Side-chain edits to a minibinder against a DUF5640 domain

The binder covers a mostly β-stranded face of a DUF5640 domain-containing protein from Flavobacteriia. Phenylalanines, methionines, leucines and isoleucines fill the middle of this surface, and polar and charged residues line its rim.

Target sequence: MKILKKLSFALLTLMLLFSFTAPDGEHVGKWKGKDKGDIGFLTLSSDGYATFEFNGQTMGGKSYDHQGTKAAMKYTVNDGTSPTSIDFIILDLEEDTELGRLKGIINMKTSNEMEMAISFGGGAGRPTDFSNDAIVFNRMK

Starting binder, 65 residues: SYLERQAARLEGVSIPARFFAEIMLIRDDHLIRKNPGDPEIIRRIERNWERTIEEFRELRRRNQQ

The two are predicted to dock like this:
Amino acid sequence: MKILKKLSFALLTLMLLFSFTAPDGEHVGKWKGKDKGDIGFLTLSSDGYATFEFNGQTMGGKSYDHQGTKAAMKYTVNDGTSPTSIDFIILDLEEDTELGRLKGIINMKTSNEMEMAISFGGGAGRPTDFSNDAIVFNRMK
Amino acid sequence: SYLERQAARLEGVSIPARFFAEIMLIRDDHLIRKNPGDPEIIRRIERNWERTIEEFRELRRRNQQ
Repeated sequence: MKILKKLSFALLTLMLLFSFTAPDGEHVGKWKGKDKGDIGFLTLSSDGYATFEFNGQTMGGKSYDHQGTKAAMKYTVNDGTSPTSIDFIILDLEEDTELGRLKGIINMKTSNEMEMAISFGGGAGRPTDFSNDAIVFNRMK
Repeated sequence: SYLERQAARLEGVSIPARFFAEIMLIRDDHLIRKNPGDPEIIRRIERNWERTIEEFRELRRRNQQ
């Protein structure tokens, strides 16, 4: 009994960890955001990588050249906060270190409309609402 | 700091442009921290930012016709 209980507890714990980081959630997909006449395309993959395209230039994914650095851009979503948190994390793939991150929040207004606010400017804080510097990303087909 | 001042110049710029620019800032900030006091690295970063700001201004003008 005790051995089976420990195995079941370990499996439950592992499932909870996967559920907590469920990168295949409603936010997964390709998104188009428009603001002040500019358009950006954000791709959030189910395996936890993000790609951003602006003005014909693309950054992110599992491996890209970040101005002479071999880098990746990952993202994480945390439903344990309100609003839901999203981080965009830039990794140096040669040194295996984090170069830095952008901290934000999201709200799925519908399954096809993702509201996002990002803390810009090198600040340590995360936005607490969508009143400033917010954009609606519309899901692409 | 330099990077905080450059990011402040992006206030009022569109979210897509700020997202792109701030991702570039992350690497520049790392390079400055990794190479403190290296004037050539700082000068190169400053040139790239002035070019980036001018590109955003030109893109805004074209999108407003």

The structures are computed, as is every verdict on whether an edit strengthens, weakens or preserves binding; nothing is measured.

The binder's second helix lies across this face, with its F19, F20, I23 and I26 on the hydrophobic middle. Each step edits the current lead, initially the starting binder, and edits carry forward only when they improve on it.

We begin with S14V+I23N versus the current lead: the variant is predicted to bind far more weakly. In the lead, binder S14 hydrogen-bonds to target D38, and binder I23 rests on target M59, M73 and I90. The variant cannot be placed reliably on the target. Removing the hydroxyl or burying a polar amide could each be responsible.

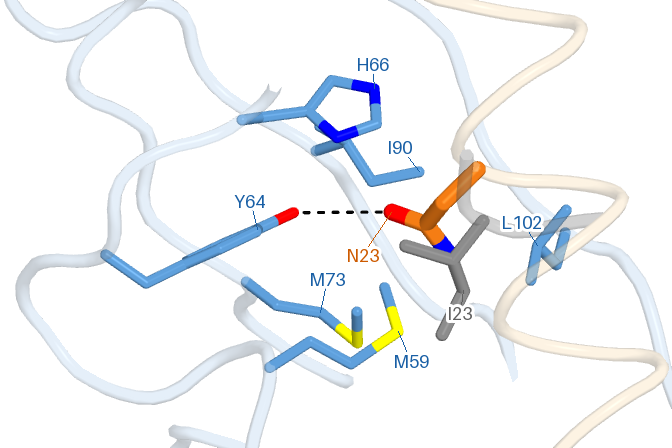
I23N, with the old side chain in gray, the new one in orange, and target residues including M59, M73 and I90 in blue. The close-ups each come from a single predicted structure, whose polar contacts are dashed; the text counts only contacts that most of the models share.

Variant S14Y+P16Q, modelled against the target, shows a loss in affinity. Binder Y14 keeps the hydrogen bond to target D38 and reaches F54. At binder position 16, glutamine gives up proline's packing on target D38, I39, G40 and I135 and hydrogen-bonds to G33 and D35. Those bonds may not repay the lost packing, though the tyrosine could also be at fault.

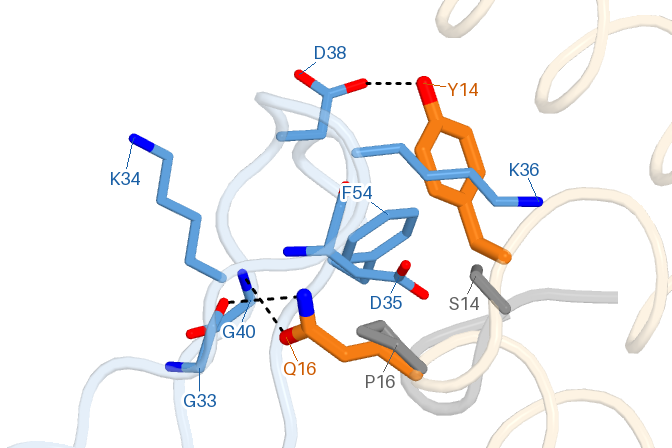
P16Q and S14Y among target G33, D35, K36, D38 and F54.

With I23F+N63H, predicted binding holds steady. Binder F23 keeps the isoleucine's contacts and extends to target F88 and L102, while binder H63 preserves the hydrogen bond to target D38. The ring seems to fit, but losses elsewhere, including binder F19 against target F120, may offset its reach.

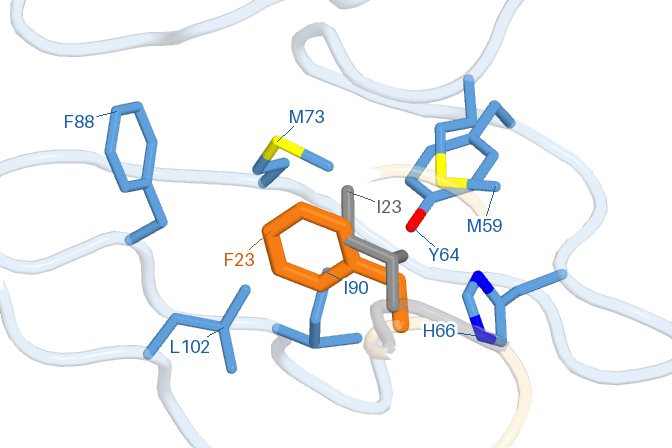
I23F beside target M59, M73, F88, I90 and L102.

With P16K+H30F introduced, computed affinity falls sharply. In the lead, binder P16 nestles against target I39, F54 and I135, and binder H30 lies on target L99. No trustworthy complex emerges for the variant. I suspect the cost of burying lysine's charge, but the edits are not separated.

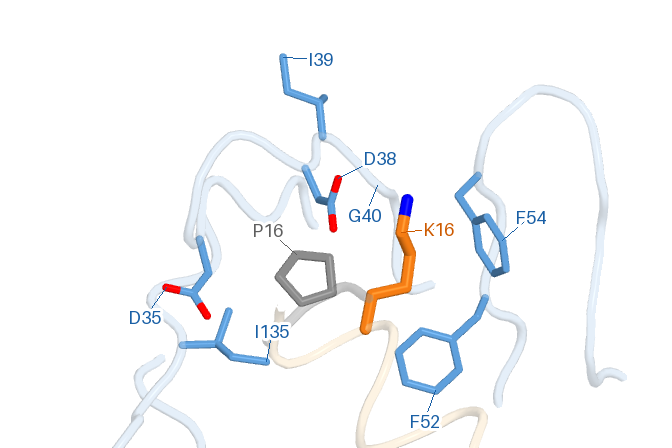
P16K with target D35, D38, I39, F54 and I135.

It seems from the prediction that P16L+I23L binds about as strongly as the current lead. Binder L16 keeps proline's neighbours and adds target G33, K34, F52 and F137, and binder L23 adds target L102. Both sites appear to accept another nonpolar side chain without rewarding the extra contact.

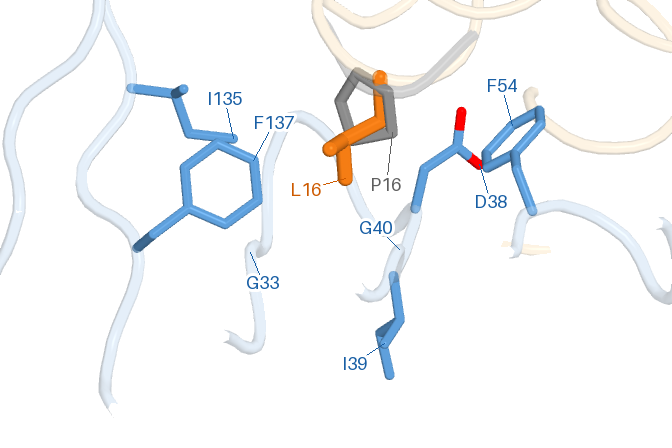
P16L amid target G33, I39, F54, I135 and F137.

Versus the current lead, A21G+H30Y is predicted to bind better, and both edits carry forward. Binder Y30 stays on target L99, as histidine does, and adds a hydrogen bond to E95. That bond is a tempting explanation. However, glycine at binder position 21, which has no lasting target contact before or after, could change how the helix settles.

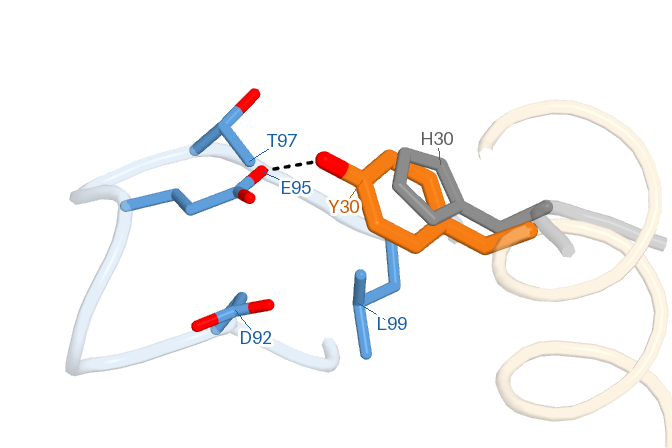
H30Y near target D92, E95, T97 and L99.

Next, F19S+M24Y versus the current lead: the variant is expected to bind more weakly. Binder F19 spans target F52, F88, L102, I118 and F120, whereas serine reaches only F52. Binder Y24 keeps target M59 and adds Q67. Emptying the hydrophobic pocket is the likelier cause, though neither edit is tested alone.

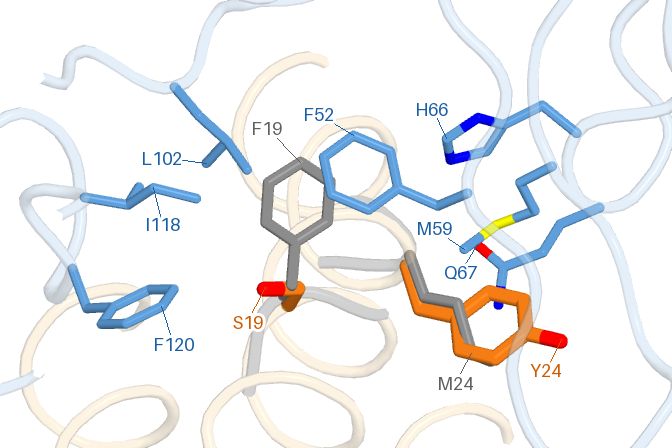
F19S and M24Y with target F52, M59, Q67, L102, I118 and F120.

Variant R18V, modelled against the target, shows a large loss in affinity. Valine still touches target F120 but cannot replace arginine's salt bridge to target D133. As this is a single edit, it argues that the charge pair at the rim matters.

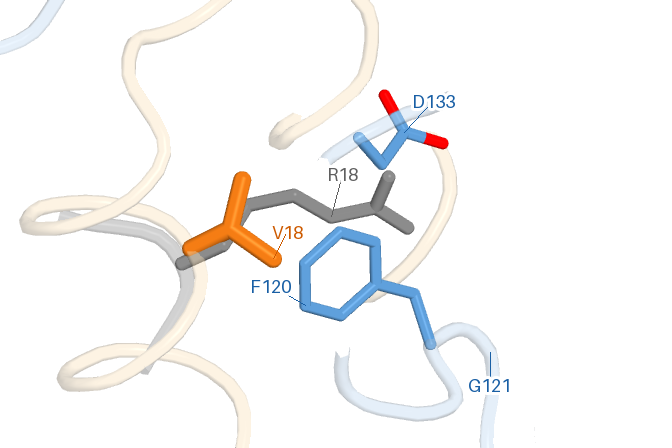
R18V next to target F120, G121 and D133.

With A17V, predicted binding weakens. Both side chains lie against target F54, but contacts shift elsewhere: binder A7 leaves target G121, and binder M24 leaves target M59. The bulkier, β-branched valine may nudge the helix out of position, and it is a poorer helix former than alanine.

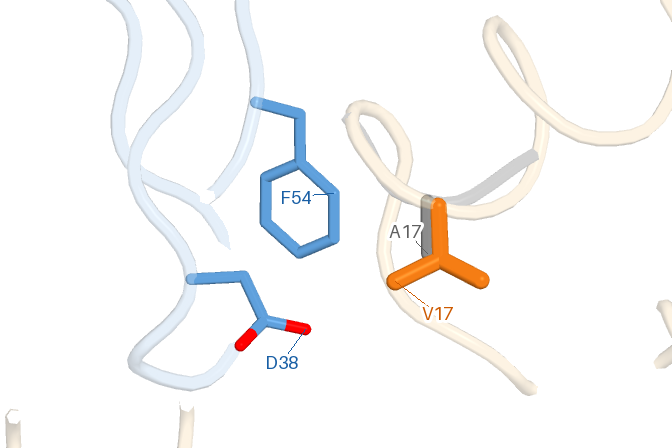
A17V beside target D38 and F54.

With V13F+Y30H introduced, computed affinity rises greatly, and this variant becomes the current lead. Binder position 30 returns to histidine, keeping target L99 but losing the hydrogen bond to E95, so that bond looks dispensable. Binder F13, like the valine, only grazes target K36. Elsewhere, binder P16, F20 and D28 gain contacts with target F52, T58 and H66, respectively. The binder may be seating differently, but the edited residues' own contacts do not explain the gain.

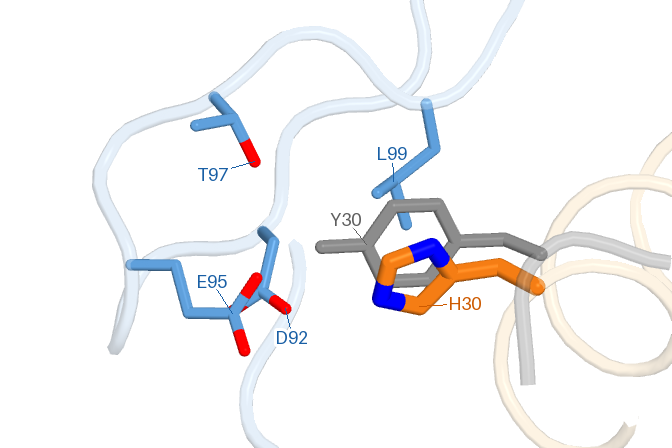
Y30H near target D92, E95, T97 and L99.

The I15H+R27Y variant seems, by prediction, to bind less strongly than the current lead. Binder H15 keeps the backbone hydrogen bond to target D35 and adds one to the backbone of D133. Binder Y27 trades arginine's hydrogen bond to target T69 for one to Y64. Meanwhile binder P16 loses target D38 and F52, and binder F19 loses target F120, so accommodating either ring may loosen the central packing.

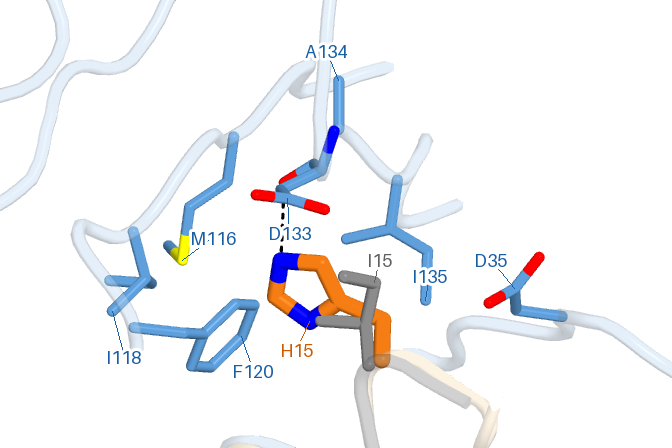
I15H among target D35, I118, F120, D133 and I135.

Versus the current lead, I15R+R18M is predicted to bind worse. Binder M18 stays on target F120 but loses the salt bridge to D133. Binder R15 takes over that bridge, yet gives up isoleucine's packing on target F120 and A134 and sits near the like charge of K36. Moving the arginine apparently fails to reproduce the original arrangement.

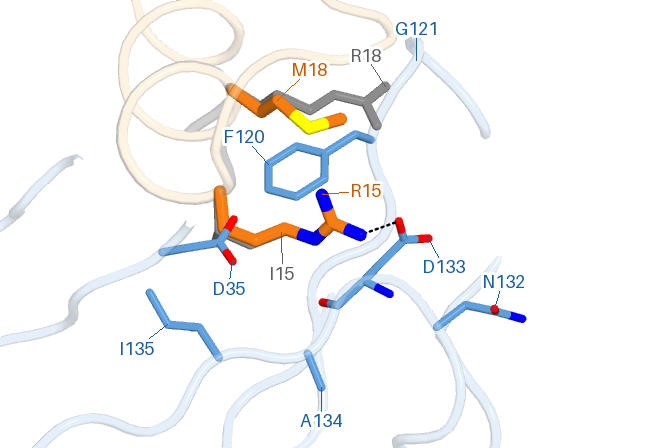
I15R and R18M with target D35, F120, D133, A134 and I135.

Now A17F versus the current lead: the variant is expected to bind far more weakly. The ring still meets target F54, but binder P16, F20 and M24 lose target F52, T58 and H66, respectively. Together with the valine result, this suggests that the helix passes too close to target F54 for a large side chain.

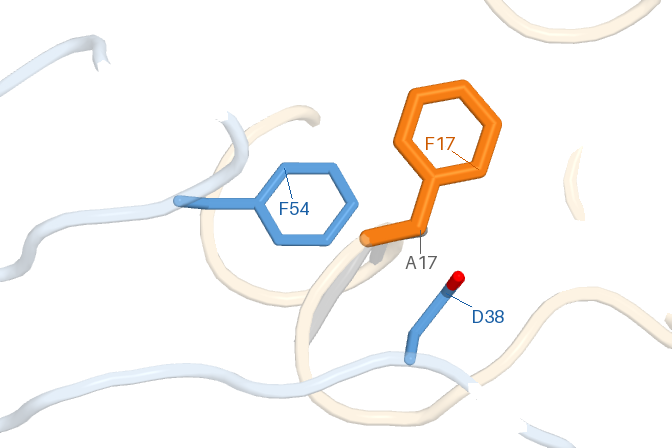
A17F beside target D38 and F54.

Variant L31Q, modelled against the target, shows essentially no change in affinity. Leucine leans on target Q67, whereas glutamine only brushes target T69. This peripheral contact probably contributes little.

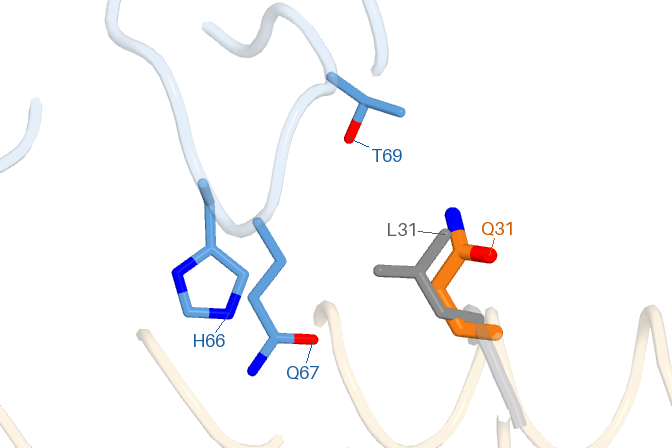
L31Q near target H66, Q67 and T69.

With R27I, predicted binding improves, and the edit joins the current lead. Arginine lies along target H66, T69 and L99 and hydrogen-bonds to T69. Isoleucine gives up that bond and L99, but keeps touching H66 and T69 and gains Y64 and I90. A compact nonpolar side chain seems to suit this edge of the hydrophobic patch. Tyrosine also reaches target Y64 and I90, but its pairing with I15H prevents a clean comparison.

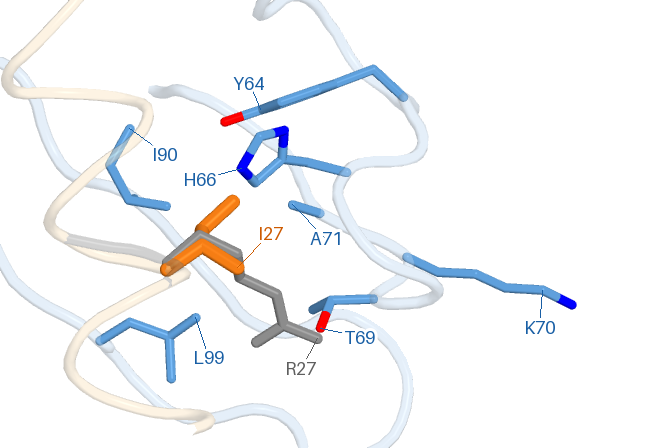
R27I among target Y64, H66, T69, I90 and L99.

With I45N introduced, computed affinity holds steady. On the binder's third helix, isoleucine rests against target Q67, which asparagine scarcely reaches. Binder N48 gains a hydrogen bond to that same glutamine, perhaps compensating.

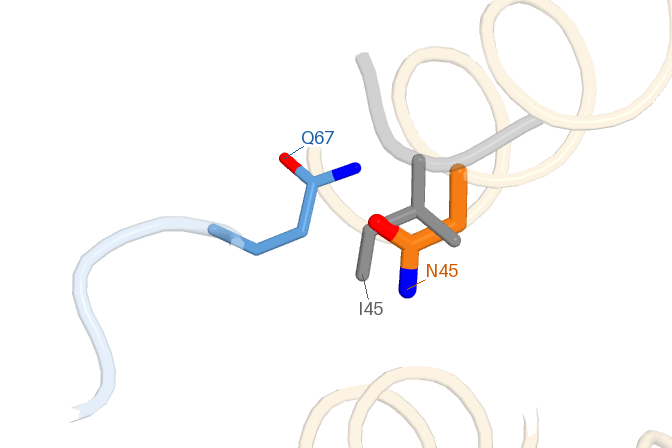
I45N next to target Q67.

It seems from the prediction that I15P+F20M binds about as strongly as the current lead. Binder P15 still touches target D35, D133 and I135, but it has no amide hydrogen, and the backbone hydrogen bond to D35 disappears. Binder M20 covers much the same surface as the ring, including target F52, F54 and M59. Proline is often tolerated at the start of a helix, and methionine can mould itself to a nonpolar surface, which may explain the even result.

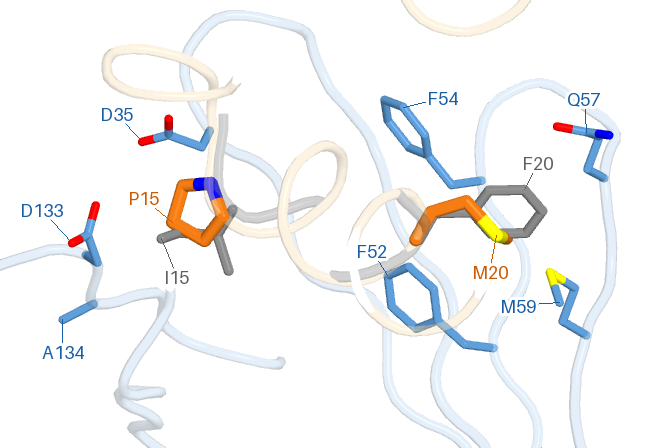
F20M and I15P with target D35, F52, F54, Q57, M59 and D133.

The best design of the series carries V13F+A21G+R27I. It is predicted to bind far better than the start, and its interface is modelled with confidence.

Final binder: SYLERQAARLEGFSIPARFFGEIMLIIDDHLIRKNPGDPEIIRRIERNWERTIEEFRELRRRNQQ

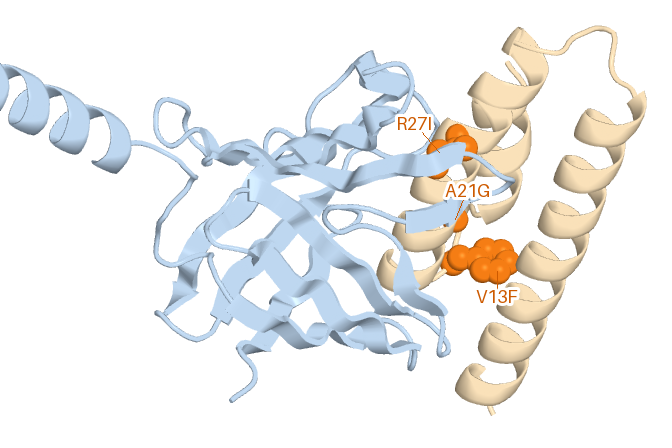
The whole final complex, with the target in pale blue, the binder in pale orange, and the side chains that differ from the start as orange spheres.

The predictions favor a helix that lays nonpolar side chains across the target's strands from binder positions 15, 16, 19, 20, 23, 26 and 27. Position 19 appears to want a large hydrophobe such as phenylalanine, and 27 does better with isoleucine than arginine. In paired edits, proline is tolerated at 15, leucine at 16, methionine at 20, and leucine or phenylalanine at 23. At the rim, the predictions favor arginine at binder position 18, facing target D133, while binder positions 31 and 45 accept polar replacements. Binder F13 and G21 belong to the best design, but neither is tested alone or has a clear interface role.

The clearest things to avoid are bulk at binder position 17, where alanine fits against target F54, and removal of the arginine at 18. On the less direct evidence of paired edits, the predictions also disfavor polar or charged side chains at binder positions 15, 16, 19 and 23.